# A nanobody against a Gemmiger winged helix domain

An aspartate stands out in this site, a negative charge on a helix beside exposed leucine, isoleucine and phenylalanine side chains. The target is a winged helix-turn-helix domain-containing protein from Gemmiger, possibly just one domain of it.

Target: MTTTEYQLFITLLDHSGHICSRNFLLASAWHITVPIQTRTVDVHIAKLRKKLDLGPDDLKTVMGRGYALSG

Starting nanobody: QVQLQESGGGLVQAGGSLRLSCAASGTNFDVRLEGWYRQAPGKERELVAGILKRGRTIYADSVKGRFTISRDNAKNTVYLQMNSLKPEDTAVYYCAVRQKPPDRPYEGEDYWGQGTQVTVSS

A model of the two together, with the target as the first chain:
């Protein structure tokens, strides 16, 4: 895992059971605090799912809200 | 407070196996991740394997299929079985626990062992 992938994972882990918005994840893992439209979070979630073998029940997409690691 | 003690490191030839142990002592806590990390000379510490809540195991790509993490609840011990070892697996291996602080639900506290050296010769 890259440093950014690890920070994204840790952010999700510390918030397990709760939905993390894309803007929150950008701020936490990329330090981007200005709202921007980007697929960077989505691409990195896909990388985490593959590298850690996490299924939809483990790392959930919550449509229109963001992502959650199950608690 | 959690105290972690690693054991099982050593010198082994390429293709060999080692089993690392991480004995935990201390009180019950809300554990998010029990993991093994490694740090090779001149490199940053990296996650090798972990156990999430509900027993889900995770592995770095470089060790997948060769390493197995497991837990013995009766002994409060986490193991790392390392098979098909390669010289690039040479590092100091650390066990670590990330837990939720009692009063801060979105922060993490990391506790680390002292590390055990694994050296894989060709």
């Amino acid at each position: 895992m890259t440093t950014t992938e690890y920070q994204l994972f840790i952010t999700l882990l510390d918030h397990s059971g709760h939905i993390c918005s894309r803007n929150f994840l950008l701020a936490s893992a990329w330090h981007i605090t200005v709202p921007i439209q980007t697929r960077t979070v989505d691409v990195h979630i896909a990388k985490l799912r593959k590298k850690l073998d996490l299924g939809p029940d483990d790392l959930k997409t919550v449509m229109g809200r963001g992502y959650a690691l199950s608690g | 407070q959690v105290q972690l003690q690693e054991s099982g490191g050593g010198l082994v030839q390429a293709g060999g196996s080692l089993r690392l142990s991480c004995a935990a002592s201390g009180t019950n806590f809300d554990v998010r991740l029990e993991g093994w990390y490694r740090q090779a000379p001149g490199k940053e510490r990296e996650l090798v394997a972990g156990i999430l809540k509900r027993g889900r195991t995770i592995y770095a790509d470089s060790v997948k299929g060769r390493f197995t993490i497991s837990r013995d609840n009766a002994k409060n011990t986490v193991y790392l079985q390392m098979n098909s070892l390669k010289p690039e697996d040479t590092a100091v291996y650390y066990c670590a626990v990330r837990q939720k602080p009692p009063d801060r639900p979105y922060e993490g506290e990391d506790y680390w062992g002292q590390g055990t050296q694994v050296t894989v010769s060709s």

Structures and outcomes here are all computed, with no affinity measurements behind them. Numbering is sequential along each chain, not an antibody scheme.

That aspartate is the target's D14, initially salt-bridged to binder R32 and R98. Nearby, target F9, I10 and L13 offer hydrophobic surface, while a target loop carries the acidic D53 and D58. Each mutant is built on, and compared with, the incumbent, the best design to that point. All swaps are in the binder.

## 1. L52→E and P105→N

Binder L52, in CDR2, grazes target F9 and L13, and P105, in CDR3, brushes target D14. The mutant is predicted to bind far more weakly. It has no reliable pose, so its contacts cannot be read. A carboxylate beside hydrophobic residues could be costly, as could losing proline's rigidity.

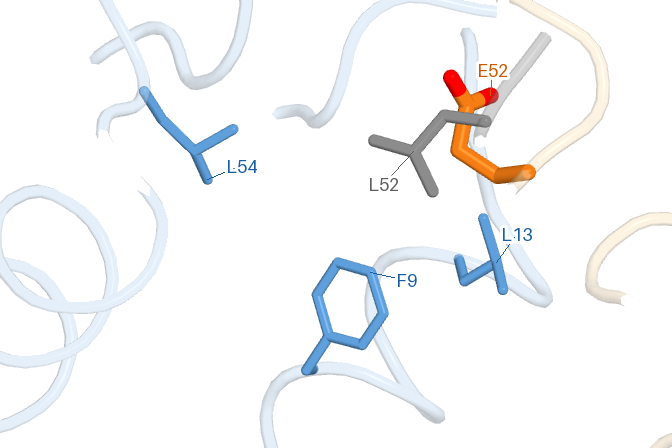
L52→E near target F9, L13 and L54, with the old side chain gray, the new one orange and target residues blue. The close-ups each come from a single predicted structure, whose polar contacts are dashed; the discussion ignores those that don't recur across predictions.

## 2. R56→Y and I58→T

In CDR2, R56 forms a salt bridge with target D58 and hydrogen-bonds to the target's D53 backbone, while I58 rests against target F9 and L52. Predicted binding falls sharply. Tyrosine keeps hydrogen bonds to both aspartate residues but carries no charge, and threonine trades hydrophobic packing for a bond to the target's L52 backbone. Either loss could be responsible.

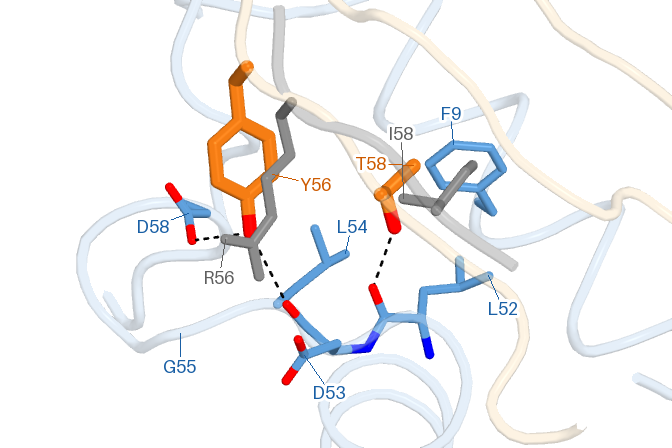
R56→Y and I58→T with target F9, L52, D53, L54 and D58.

## 3. L33→F and Y106→I

L33, in CDR1, lies against target L13, and Y106, in CDR3, against target H15 and H18. The pair is predicted to bind more weakly. Phenylalanine also reaches target F9, but isoleucine no longer spans to H18, and binder R32 loses its packing against L13. Crowding and shortened reach are both plausible causes.

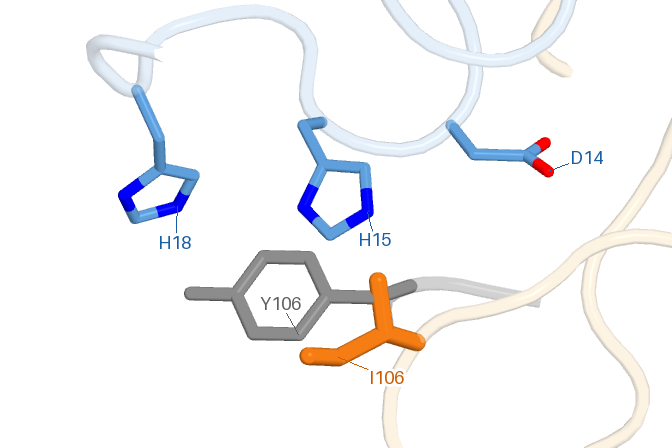
Y106→I beside target D14, H15 and H18.

## 4. D110→T

D110, in CDR3, makes no lasting contact with the target. This mutant is predicted to bind more tightly and becomes the incumbent. Threonine makes no steady contact either, but binder R32 exchanges its D14 salt bridge for hydrogen bonds to target S16 and the L13 backbone, and binder K53 meets target G71. Removing a negative charge may help against an acidic site, though the contacts do not establish why.

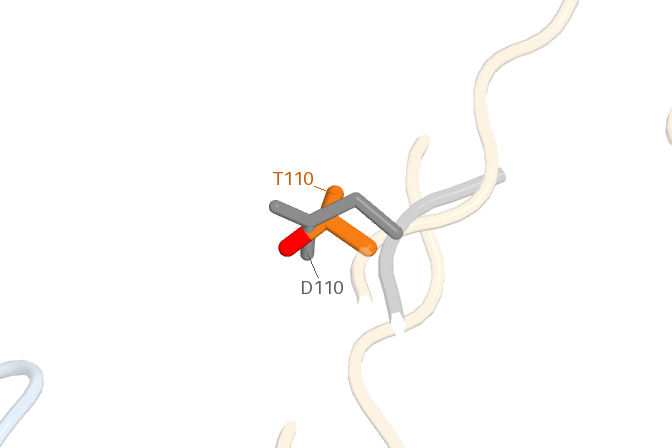
D110→T, with no target residue close enough to draw.

## 5. R32→Y and I58→M

R32 now leans on target L13 and hydrogen-bonds to S16 and the backbones of L13 and D14, while I58 covers target F9 and L52. The prediction is much weaker binding. Methionine keeps isoleucine's partners, and tyrosine touches L13 and bonds to D14, but arginine's other hydrogen bonds go, as does the one from binder G108 to D14. Ring bulk or methionine's flexibility may be to blame.

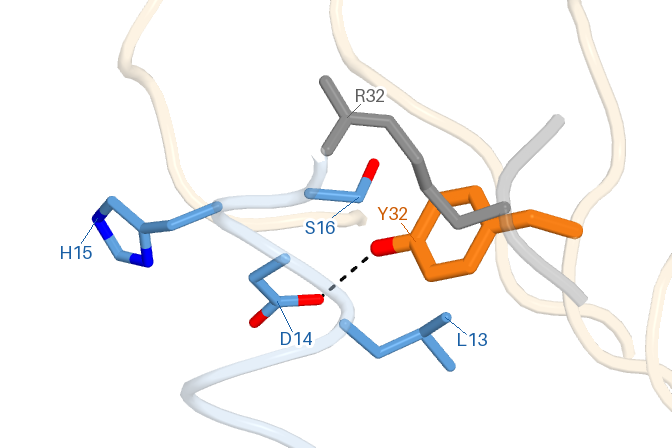
R32→Y among target L13, D14, H15 and S16.

## 6. R98→Y

R98, in CDR3, lies along target I10 and forms a salt bridge with D14. With this single swap, the nanobody is predicted to bind far more weakly. Tyrosine contacts target I10, L13 and D14 and hydrogen-bonds to the aspartate. Wider contact apparently cannot replace the charge pairing.

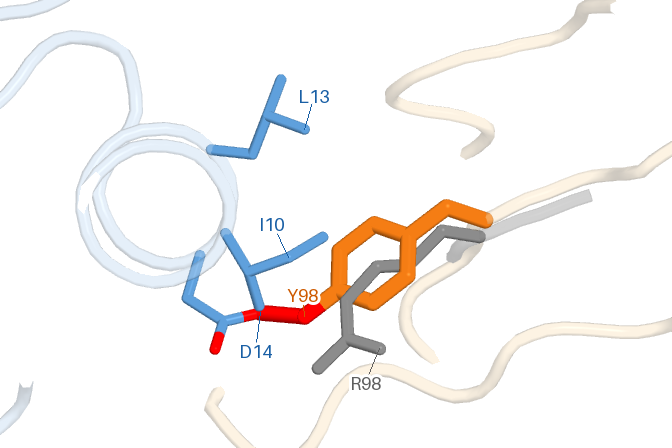
R98→Y with target I10, L13 and D14.

## 7. R32→L

R32 again starts from its packing against target L13 and its hydrogen bonds around D14. Predicted binding is essentially unchanged, and the incumbent stays. Leucine retains only the L13 contact, suggesting that aliphatic packing supplies much of this position's value.

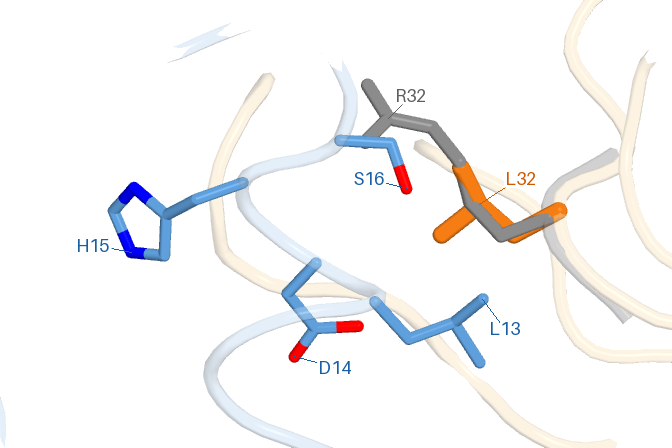
R32→L beside target L13, D14, H15 and S16.

## 8. R32→W and K100→R

Alongside R32's contacts with target L13, D14 and S16, K100 in CDR3 hydrogen-bonds to the D14 backbone. The mutant is predicted to bind much more weakly. The pose shifts, leaving tryptophan against L13 and R100 at target S70 and G71. The indole may be too large for the original arrangement.

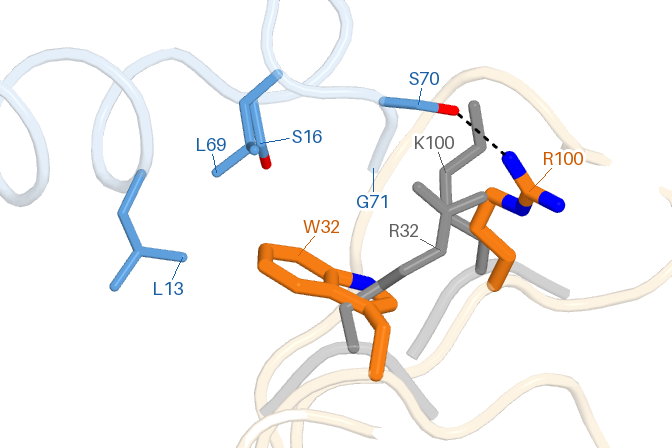
R32→W and K100→R with target L13, S16, S70 and G71, the old binder laid onto the new pose.

## 9. R56→Q and I58→V

R56 lies against target D58 in a salt bridge, and I58 sits on target F9 and L52. A large loss of affinity is predicted. Glutamine only skims target D58 and S70, while valine touches target L54 instead of isoleucine's partners. CDR2 seems to loosen at both positions.

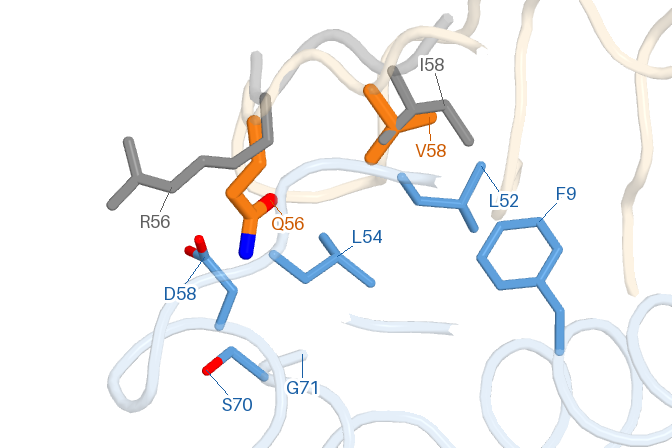
R56→Q and I58→V near target F9, L52, L54, D58 and S70.

## 10. R32→K and K100→R

Both old residues hydrogen-bond to the target's D14 backbone, and R32 also contacts L13 and S16. Tighter binding is predicted, so both swaps join D110→T in the incumbent. K32 rests against L13 and D14 and keeps the D14 backbone bond, while R100 has no persistent contact. Mutant 8 differs only at position 32, so lysine suits it much better than tryptophan, probably by being slimmer. Which swap improves on the previous incumbent is unresolved.

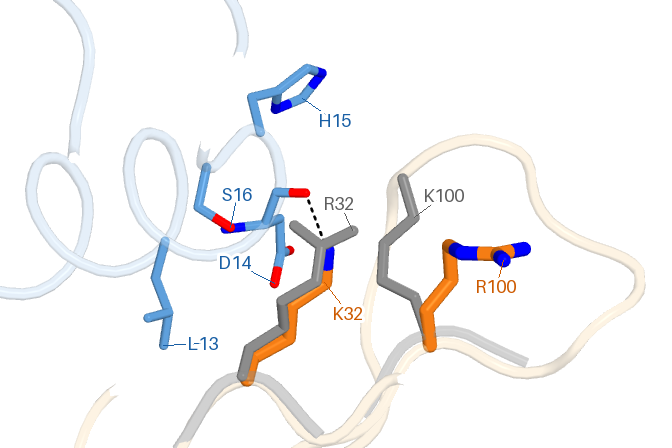
R32→K and K100→R near target L13, D14, H15 and S16.

## 11. R56→Q

R56 holds target D58 through packing and a salt bridge, and bonds to the D53 backbone. The mutant is predicted to bind far more weakly. Glutamine still touches D58 but makes neither polar interaction, and binder K32 lets go of target D14. This swap could therefore account for mutant 9's loss without help from valine.

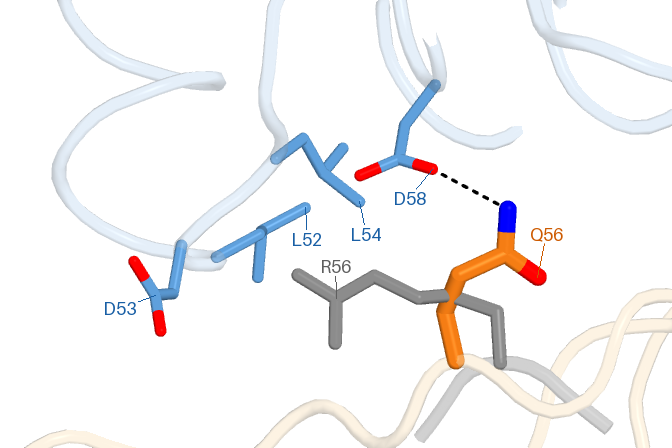
R56→Q with target L52, D53, L54 and D58.

## 12. R56→L

The same arginine, anchored to target D53 and D58, now becomes hydrophobic. Predicted affinity holds about level, and the incumbent keeps R56. Leucine simply lies against D58, while binder L52 regains contact with target F9. The salt bridge thus looks dispensable: nonpolar packing may compensate, whereas glutamine brings an amide with no partner.

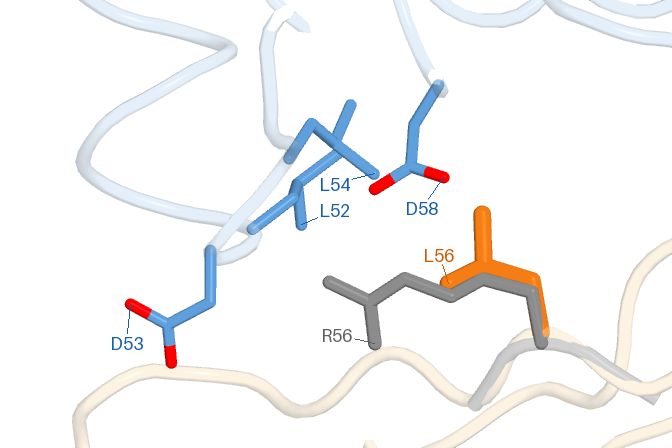
R56→L with target L52, D53, L54 and D58.

## 13. I58→Y

I58 occupies the hydrophobic patch formed by target F9 and L52. Modelled binding becomes much weaker. Tyrosine contacts target M1, K51 and L52 but leaves F9, and binder K32 loses target D14. Since threonine, methionine and valine also appear only in weaker mutants, albeit with other swaps, isoleucine's particular shape may matter.

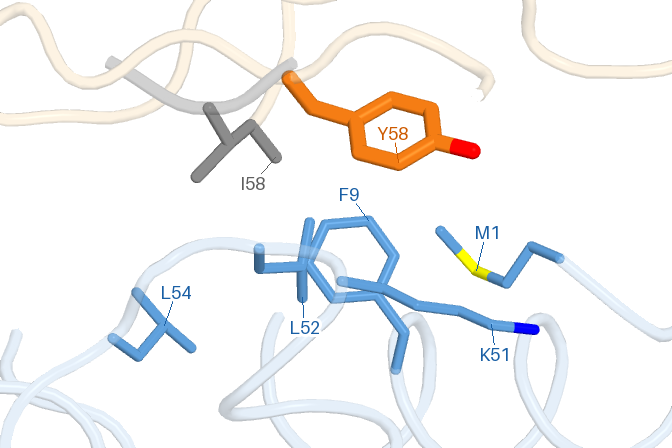
I58→Y among target M1, F9, K51, L52 and L54.

## 14. K53→A and R56→S

In CDR2, K53 touches the target's terminal G71, and R56 engages target D53 and D58. This mutant is predicted to bind more weakly. Alanine makes no steady contact, and serine keeps only a hydrogen bond to D58. Both swaps remove reach and positive charge, so either may contribute.

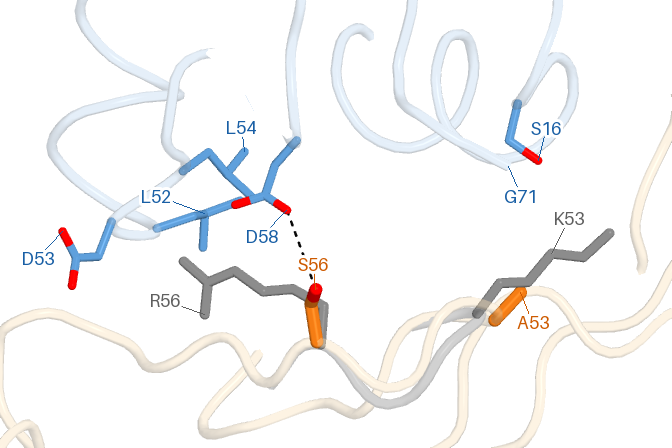
K53→A and R56→S with target S16, D53, D58 and G71.

## 15. F29→S and R56→K

F29, in CDR1, has no stable target contact, while R56 binds target D58 and the D53 backbone. The mutant is predicted to bind more tightly and takes over as incumbent. Lysine preserves arginine's interactions and adds packing against target L54, while S29 stays clear of the target. Combining charge with aliphatic contact is a plausible explanation, but an indirect effect of S29 cannot be excluded.

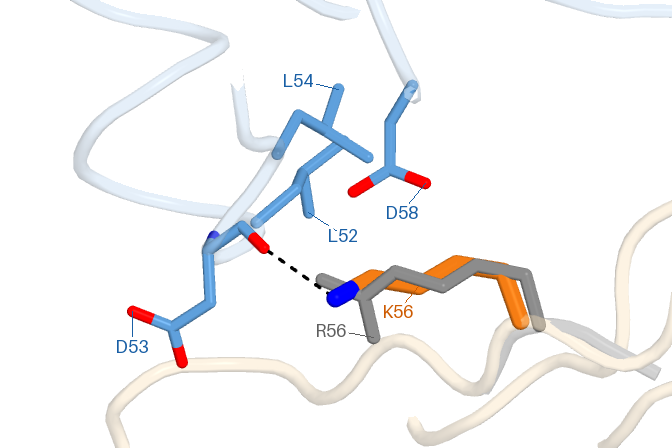
R56→K with target L52, D53, L54 and D58.

## 16. L33→K and K53→Q

L33 sits against target L13, and K53 against target G71. Binding is predicted to weaken greatly. K33 lies on target F9 and L13, Q53 only brushes target S16 and G71, and binder K32 loses its D14 packing. Placing a charge on hydrophobic surface is a likely cost, though the swaps are not tested separately.

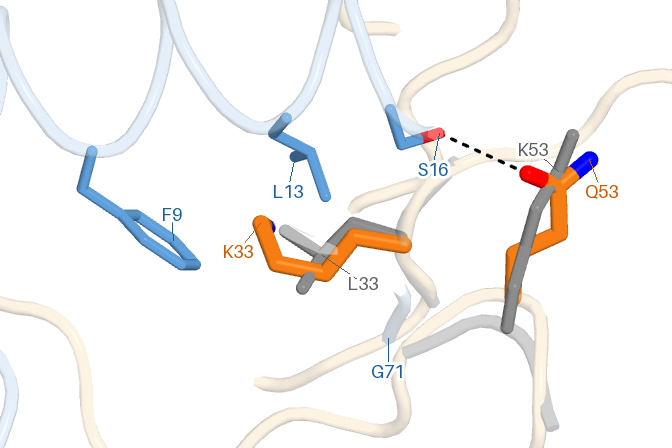
L33→K and K53→Q near target F9, L13, S16 and G71.

## The resulting design

Mutant 15 is the best overall, carrying F29→S, R32→K, R56→K, K100→R and D110→T. It is predicted to bind far more tightly than the starting nanobody, with a confidently modelled interface.

Final nanobody: QVQLQESGGGLVQAGGSLRLSCAASGTNSDVKLEGWYRQAPGKERELVAGILKRGKTIYADSVKGRFTISRDNAKNTVYLQMNSLKPEDTAVYYCAVRQRPPDRPYEGETYWGQGTQVTVSS

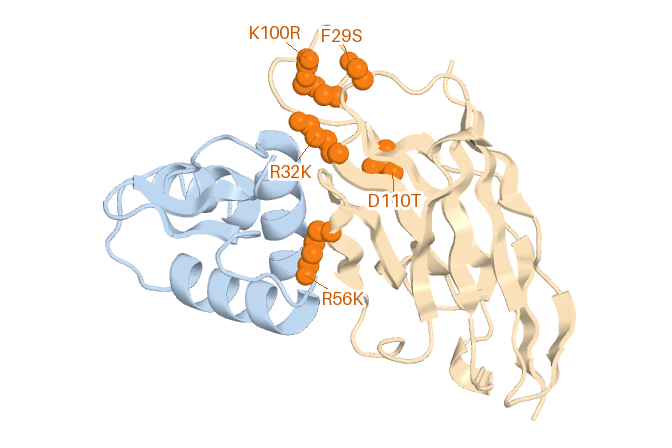
The final complex, target pale blue and binder pale orange, with side chains that differ from the start as orange spheres.

## What this target wants

The predictions favor arginine at binder position 98, paired with target D14, and isoleucine at 58, against target F9 and L52. At 32 and 56, they favor side chains with aliphatic stems: lysine features in the best design, and leucine matches arginine at both. Threonine is preferred over aspartate at 110, despite making no steady contact.

With less direct evidence, they support keeping binder L33 on target L13, L52 on target F9, K53 at target G71, and Y106 across target H15 and H18. The framework contributes too, with Y37 on target Y6, L47 on M1 and K64 at K51 and D53, though none is varied.

The clearest swaps to avoid are tyrosine at binder 58 or 98, glutamine at 56 and tryptophan at 32. Charges at 33 or 52 are also suspect. Touching more target residues does not by itself improve predicted binding.